Interviewer: The target is a bacterial cupin type-2 domain-containing protein.

Target sequence: MKKCVDYFKEAEFLEEALNKVTHIKTEELGSDVYYFKSGQVLDFHRHKSDQIFFVLKGEGTFYLEDQDGNTEQYDVRPGFSMLAPKTVWHKLVNTGSDELIAVQVTYLPTDLEQKK

Starting antibody, numbered sequentially along each chain: VH: DVQLQESGPSLVKPSQTLSLTCSVTGDSITSSPWSWIRKFPGNRLEYMGYVDYDGDTSYNPSLKSRISITRDTSKNQYYLDLNSVTTEDTATYYCANNLGGYWGQGTLVTVSA VL: DIVLTQSPATLSVTPGNSVSLSCRASQSVSKELHWYQQKSHESPRLLIKFASQSVSGIPSRFSGSGSGTDFTLSINSVETEDFGMYFCQQTFTRFKTFGGGTKLEIK

Predicted complex (target, then binder):
Amino acid sequence: MKKCVDYFKEAEFLEEALNKVTHIKTEELGSDVYYFKSGQVLDFHRHKSDQIFFVLKGEGTFYLEDQDGNTEQYDVRPGFSMLAPKTVWHKLVNTGSDELIAVQVTYLPTDLEQKK
Amino acid sequence: DVQLQESGPSLVKPSQTLSLTCSVTGDSITSSPWSWIRKFPGNRLEYMGYVDYDGDTSYNPSLKSRISITRDTSKNQYYLDLNSVTTEDTATYYCANNLGGYWGQGTLVTVSA
Amino acid sequence: DIVLTQSPATLSVTPGNSVSLSCRASQSVSKELHWYQQKSHESPRLLIKFASQSVSGIPSRFSGSGSGTDFTLSINSVETEDFGMYFCQQTFTRFKTFGGGTKLEIK
């Protein structure tokens, strides 16, 4: 289990889709880093746990959609933190011209699919 | 080099369930959303739904009561079940990654008595 | 639902000429509008992503422009292999939608 990660040295960007990497995970905490080329998208999805995102590099747009269809939108840059509340649909898009790096941290379990 | 391939029956009787499999190679099905799309006679495309990074789904509202998309991460496959089909469900069915450029070859499913 | 209206429904062109295909969204989709080509008996092929971004392996004669509600796919000097169907798709909302398509045919 990794206890220290350099997200900039570990960065790998993929041509056809964003790169989601899990470097740090315990029974109770998970953390994924997302590497986006310009225009790449972490599309709308939701979890049963709250998630916090941090922007490390680049520019993006963060979207929320609640169960009633109400939407929110935030333009984000390094130094921004974004809450994806449990059960709320969320989406992050690299709307900038350069690479976007965002890390998220959450408590486990997060998935709505049956776990084993 | 990501590849997708649909498999399943080419003929389904009305009122039965249409069941299709998409086999994915070259990428993990947990790394992105994966979708089902169909093309009707007359060249109309309809987005059916996707399964997301964690196995949750988002469905076309017009299909919500009849559609189920599931996955098996150990086989790197995801599935379409469409219940209570009618002849209006006759179409070519495609699997595709949700926001990328990878599509299966498509499989024609005919619904007839 | 976001409705995508493509025009014209059919476009007849002599090879060598240039054309523009239109896609209009019922509400803003920002730049999340993508263009696909589908030839007879083939799967759709992504031509342009995010309104104007090139896709690896696609000839440079294909280009896209637009943002918000009005989008254009341009084909400079149409070649015989370009005839077929063209679809726009929006991915801005959770429920993705396609346009009705434009058929590009030989004049």

Designer: All structures and outcomes here come from prediction, not measurement, and real binding may differ.

Interviewer: The first trial changes heavy-chain proline 33 to asparagine and glycine 100 to tyrosine. They graze target Asp43 and Glu16, respectively. With only these differences, would binding stay the same?

Designer: No, it is predicted to increase, making this the running best. Heavy-chain Asn33 hydrogen-bonds to the target's Phe44 backbone, which proline cannot do. That may explain the gain, since heavy-chain Tyr100 finds no steady partner and Asn98 loses its bond to target Asp43.

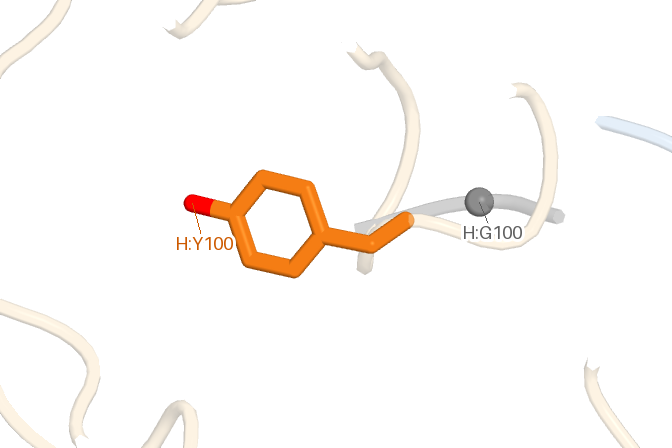
Heavy-chain glycine 100 to tyrosine, with no target residue close enough to draw; close-ups show old side chains gray, new ones orange and target residues blue. Each close-up shows one of several predicted models, with close polar atoms joined by dashes; the text goes by what most predictions agree on, which may be fewer bonds.

Interviewer: Heavy-chain Asp56 salt-bridges target Arg46; light-chain Arg94 salt-bridges target Glu65 and rests against Phe44 and Trp89. Should aspartate 56 to valine and arginine 94 to phenylalanine enter affinity maturation?

Designer: No; they seem to undermine predicted binding severely. No reliable complex emerges, perhaps because both charge pairs disappear.

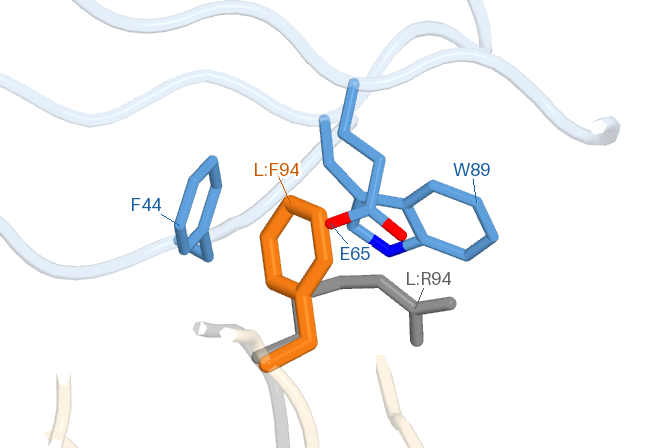
Light-chain arginine 94 to phenylalanine, overlaid on the earlier pose beside target Phe44, Glu65 and Trp89.

Interviewer: What's the likely effect of heavy-chain threonine 30 to alanine with light-chain glutamate 32 to methionine? The threonine has no steady contact; the glutamate pairs with target Lys91.

Designer: Likely a large loss, with no dependable pose. I suspect the methionine, which cannot balance the lysine's charge.

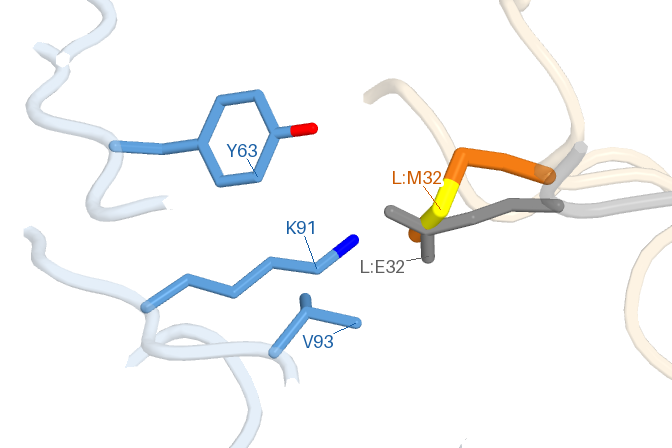
Light-chain glutamate 32 to methionine, overlaid on the earlier pose near target Tyr63, Lys91 and Val93.

Interviewer: Light-chain Phe50 lies against target Gly39 and Val41, while heavy-chain Asn98 lacks a steady partner. How do phenylalanine 50 to aspartate and asparagine 98 to histidine affect the favourability of binding?

Designer: It goes down sharply in the prediction. The antibody repositions, with light-chain Asp50 bridging to target Arg46 but near negative Glu113. The histidine stays unengaged. A charge probably suits the original nonpolar patch poorly.

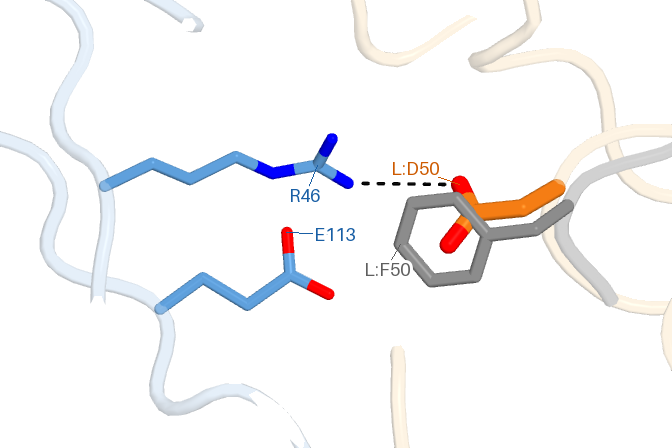
Light-chain phenylalanine 50 to aspartate, with target Arg46 and Glu113.

Interviewer: Heavy-chain Asp52 touches target His45 and bonds to the Arg46 backbone. Is binding worse or better with aspartate 52 to phenylalanine, plus light-chain arginine 94 to lysine at the target's Glu65 site?

Designer: Much worse, most likely; no trustworthy pose appears. Lysine keeps the charge but lacks arginine's flat, stacking end, while phenylalanine cannot hydrogen-bond. Either could matter.

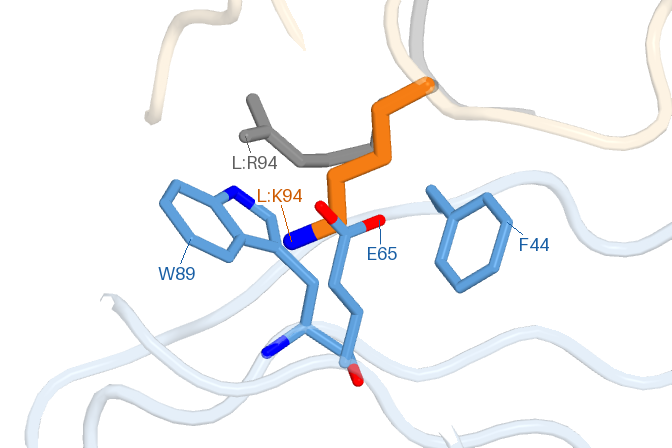
Light-chain arginine 94 to lysine, overlaid on the earlier pose beside target Phe44, Glu65 and Trp89.

Interviewer: Which way does affinity move with heavy-chain serine 28 to isoleucine, away from steady contact, and aspartate 56 to asparagine, opposite target Arg46?

Designer: Downward, by prediction. The isoleucine stays unengaged. Heavy-chain Asn56 bonds to the target's Arg46 backbone and touches Leu112, apparently a poor exchange for the salt bridge.

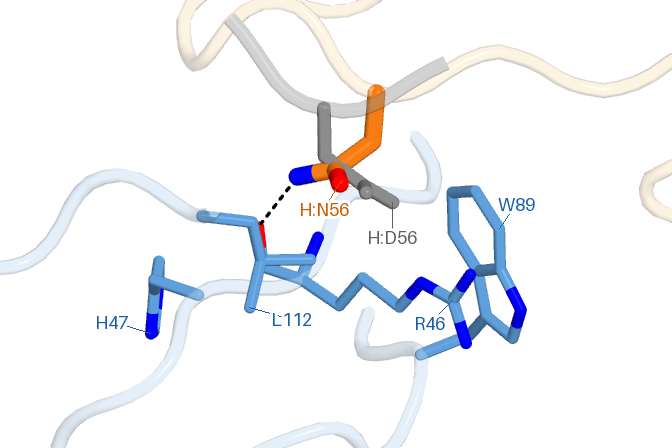
Heavy-chain aspartate 56 to asparagine, near target Arg46 and Leu112.

Interviewer: Suppose heavy-chain aspartate 56 to leucine replaces that bridging residue, alongside asparagine 98 to glutamine at an unengaged position. Would binding hold?

Designer: No, it is expected to fall steeply. Leucine touches target Arg46 without pairing with its charge. Glutamine makes no steady contact, though it might disturb its loop.

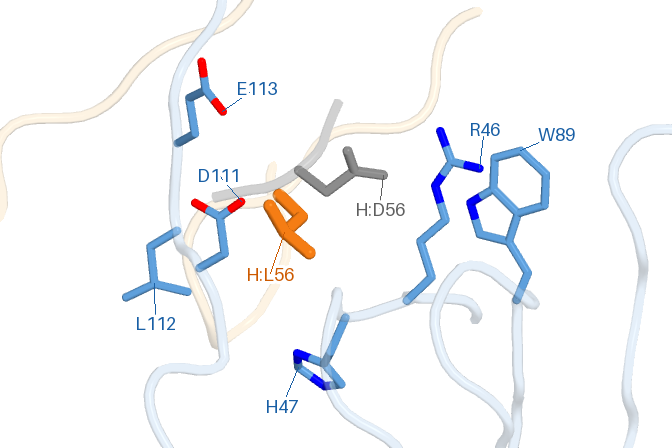
Heavy-chain aspartate 56 to leucine, beside target Arg46.

Interviewer: Light-chain Val29 has no steady contact, and Gln53 brushes target Ser38 and Gly39. Should valine 29 to isoleucine and glutamine 53 to methionine go forward?

Designer: Yes; they seem to boost predicted binding, and both join the running best. Light-chain Met53 settles against target Gly39 and Thr95, plausibly a snugger nonpolar fit, while Ile29 stays unengaged. Light-chain Ser30 and Glu32 gain hydrogen bonds to target Gln73 and Tyr63, respectively, though light-chain Phe92 loses one to target Lys91.

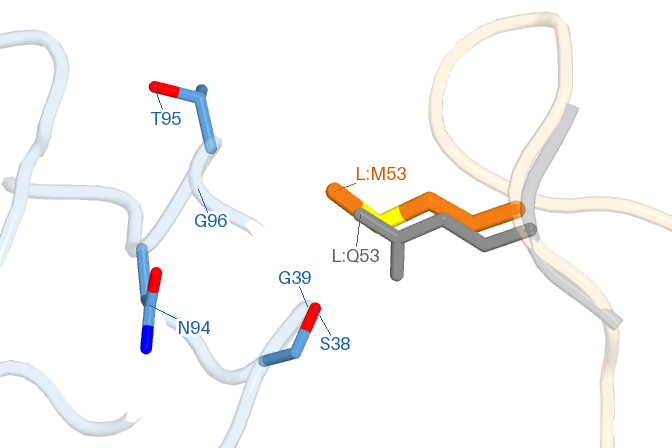
Light-chain glutamine 53 to methionine, near target Ser38, Gly39 and Thr95.

Interviewer: What should I expect from light-chain threonine 91 to asparagine and arginine 94 to isoleucine? The threonine's backbone bonds to target Lys91; the arginine holds target Glu65, Phe44 and Trp89.

Designer: Likely a large loss. The pose changes: isoleucine meets target Lys48 and Pro109, and asparagine only skims the surface. The arginine may anchor the original orientation.

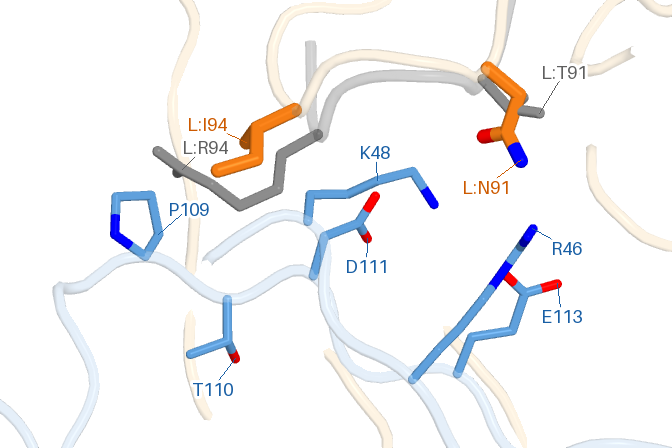
Light-chain arginine 94 to isoleucine and threonine 91 to asparagine, near target Arg46, Lys48, Pro109 and Glu113.

Interviewer: Heavy-chain Tyr53 touches target Leu42 and His45 and bonds to the Asp43 backbone; heavy-chain Leu99 touches target Val41. How does favourability respond to tyrosine 53 to arginine and leucine 99 to alanine?

Designer: It is essentially unaffected in the prediction, so neither is kept. Arginine sits near the like-charged target Lys20, and alanine makes only glancing contact. A new bond from heavy-chain Ser58 to target Trp89 may compensate.

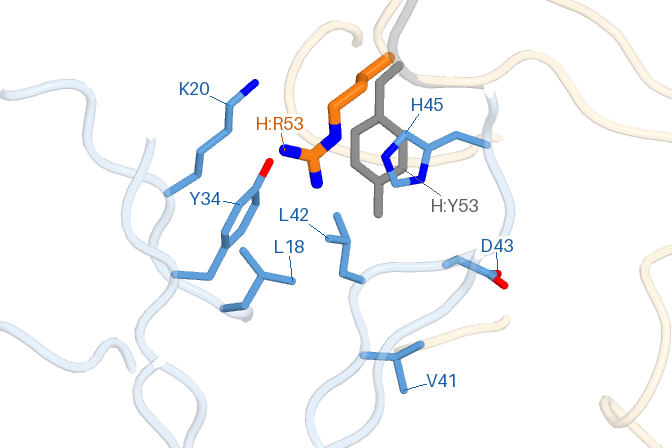
Heavy-chain tyrosine 53 to arginine, near target Lys20, Leu42, Asp43 and His45.

Interviewer: Is binding worse or better with heavy-chain aspartate 56 to tyrosine and light-chain threonine 93 to arginine? The aspartate bridges to target Arg46; the threonine grazes target Phe44 and Glu65.

Designer: Worse, most likely. Tyrosine lies against target His47 and Asp111, while arginine bridges to target Glu65 and bonds to the Gly69 backbone. These additions apparently cannot replace the lost charge pair.

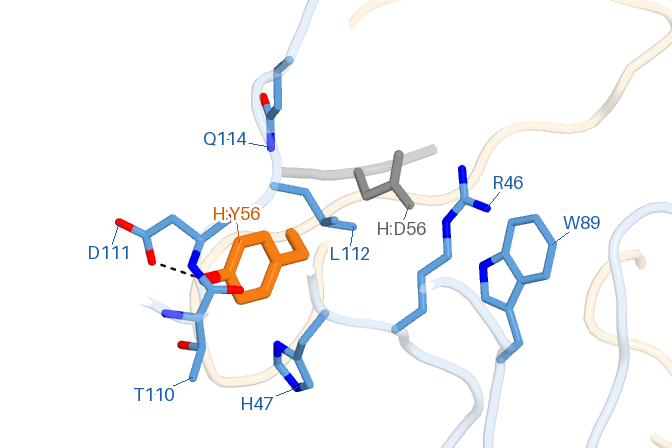
Heavy-chain aspartate 56 to tyrosine, near target Arg46, His47 and Asp111.

Interviewer: Light-chain Glu32 engages target Tyr63 and Lys91, and Phe50 covers target Gly39, Val41 and Val93. Where does affinity go with glutamate 32 to leucine and phenylalanine 50 to glutamine?

Designer: Far downward, by prediction. Leucine still touches target Tyr63 but forms no polar bonds. Glutamine bonds to the target's Gly39 backbone but leaves both valines. Each plausibly brings the opposite chemistry to what its site favors.

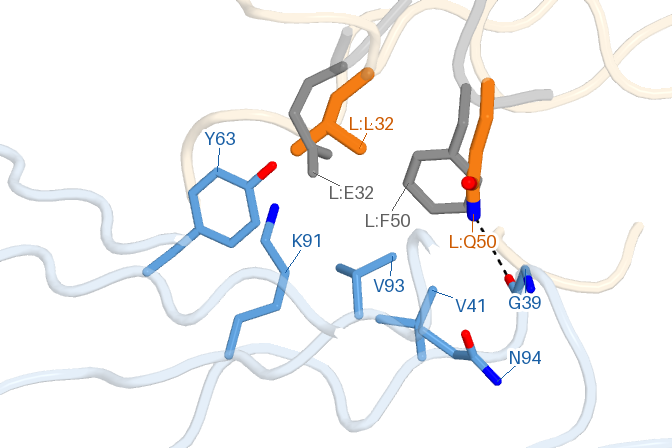
Light-chain phenylalanine 50 to glutamine and glutamate 32 to leucine, near target Gly39, Val41, Tyr63, Lys91 and Val93.

Interviewer: Heavy-chain Asp54 bonds to target His47 near negative Asp111; light-chain Lys96 bridges to target Asp43. Would binding stay the same with aspartate 54 to glutamine and lysine 96 to arginine?

Designer: Yes, about the same is predicted, so the running best stands. Arginine preserves the bridge. Glutamine removes the repulsion and bonds to target His47, Asp111 and Gln114, yet these extra bonds bring no evident net benefit.

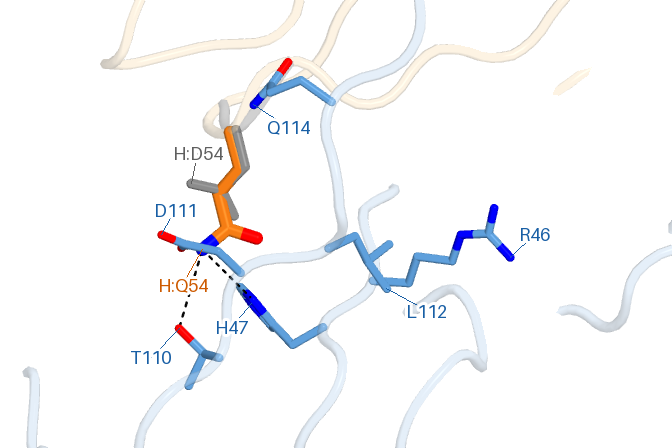
Heavy-chain aspartate 54 to glutamine, near target His47, Asp111 and Gln114.

Interviewer: Heavy-chain Leu99 touches target Val41, and light-chain Phe95 brushes target Glu65. Do leucine 99 to serine and phenylalanine 95 to histidine belong in maturation?

Designer: Yes; predicted binding improves, and both enter the running best. Serine only grazes target Val41 and Asp43, histidine has no steady partner, and heavy-chain Tyr100 loses a bond to the target's Val41 backbone. The contacts don't explain this gain.

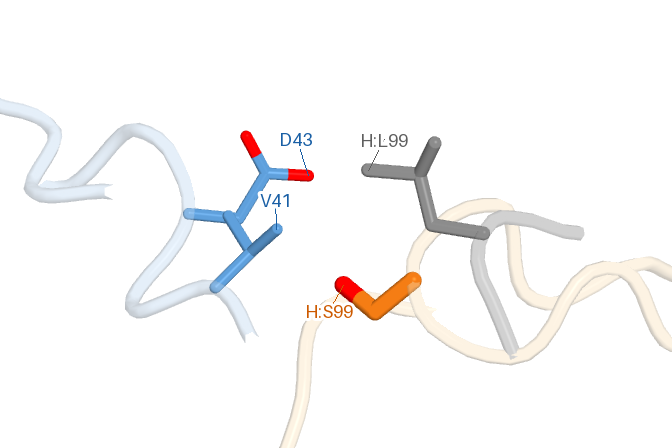
Heavy-chain leucine 99 to serine, beside target Val41 and Asp43.

Interviewer: What's the likely effect of heavy-chain tyrosine 53 to tryptophan and aspartate 54 to arginine? The tyrosine engages target Leu42, Asp43 and His45; the aspartate now just skims target His47.

Designer: Likely a loss. Tryptophan keeps the packing but drops the backbone bond, and heavy-chain Asn33 stops packing against target Asp43. Arginine gains a bridge to target Asp111. That backbone bond was dispensable earlier, so perhaps the added bulk is responsible.

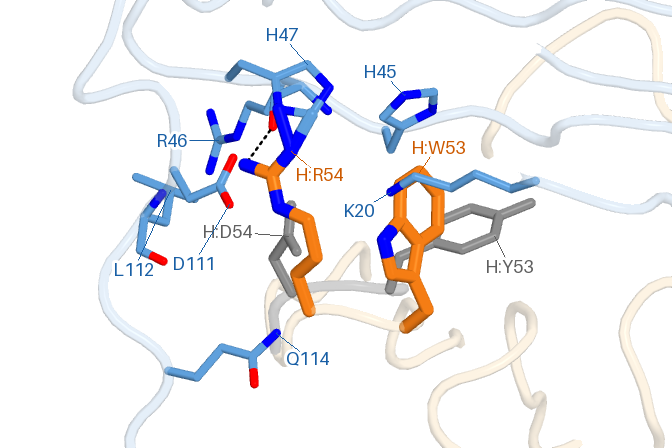
Heavy-chain aspartate 54 to arginine and tyrosine 53 to tryptophan, near target His45, His47 and Asp111.

Interviewer: How is favourability affected by heavy-chain threonine 57 to histidine, at an unengaged position, with light-chain methionine 53 to glutamine, against target Gly39 and Thr95?

Designer: It goes down in the prediction. Histidine finds no partner, and glutamine again only brushes target Ser38 and Gly39. This supports the methionine's value, although neither trial changes it alone.

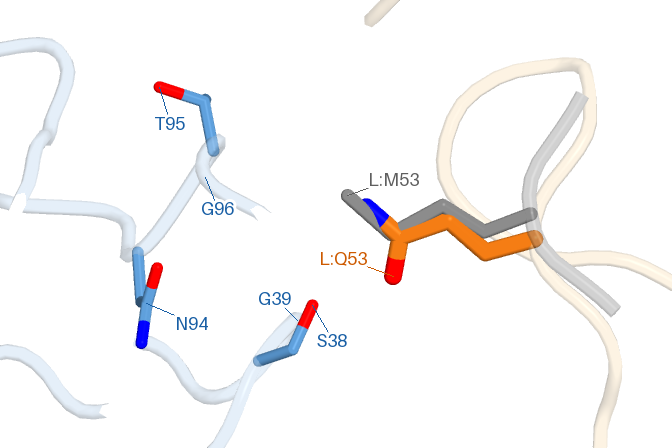
Light-chain methionine 53 to glutamine, near target Ser38, Gly39 and Thr95.

Interviewer: Is binding worse or better with heavy-chain aspartate 56 to glutamate and light-chain serine 30 to arginine? They currently pair with target Arg46 and Gln73, respectively.

Designer: Most likely neither, so both are left out. Glutamate retains the salt bridge, suggesting charge matters more than length there. Arginine trades the hydrogen bond for packing on target Gln73 and a bridge to Asp75.

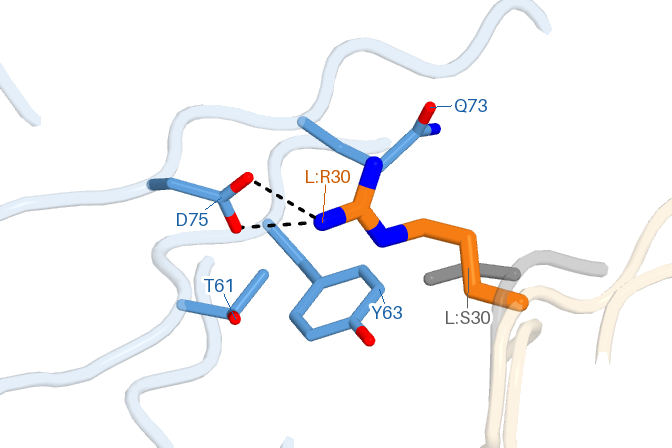
Light-chain serine 30 to arginine, near target Gln73 and Asp75.

Interviewer: Which design is best overall?

Designer: The one carrying heavy-chain Asn33, Ser99 and Tyr100 with light-chain Ile29, Met53 and His95. It is predicted to bind far better than the start, with a confidently modelled interface.

Final sequence: VH: DVQLQESGPSLVKPSQTLSLTCSVTGDSITSSNWSWIRKFPGNRLEYMGYVDYDGDTSYNPSLKSRISITRDTSKNQYYLDLNSVTTEDTATYYCANNSYGYWGQGTLVTVSA VL: DIVLTQSPATLSVTPGNSVSLSCRASQSISKELHWYQQKSHESPRLLIKFASMSVSGIPSRFSGSGSGTDFTLSINSVETEDFGMYFCQQTFTRHKTFGGGTKLEIK

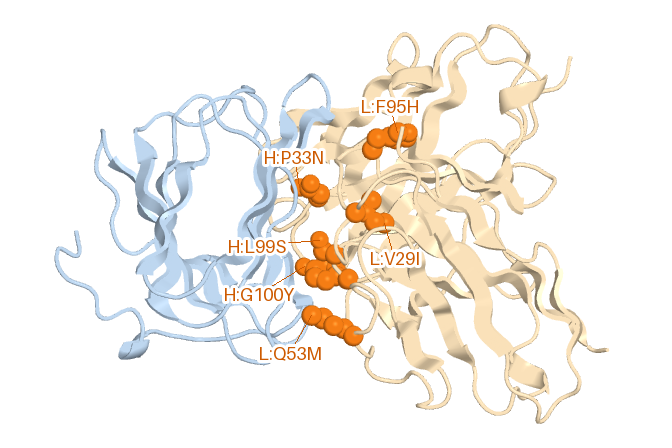
The final complex, target pale blue and antibody pale orange, with side chains that differ from the start as orange spheres.

Interviewer: What does this target want from a binder?

Designer: Mutations came in pairs, so individual roles are inferred. The predictions favor matched charges: an acid at heavy-chain 56 for target Arg46, light-chain Glu32 for target Lys91, and a positive residue at light-chain 96 for target Asp43. At light-chain 94 they favor arginine, which pairs with target Glu65 while lying against Phe44 and Trp89.

They also favor nonpolar light-chain Phe50 and Met53 over the target's Gly39, Val41, Val93 and Thr95, and compact polar residues at heavy-chain 33 and 52 along its Phe44 to Arg46 stretch. They argue against neutralizing the charge pairs, making the nonpolar patch polar, or enlarging heavy-chain 53 and 54 together. New salt bridges around the edges give no predicted net gain in these combinations.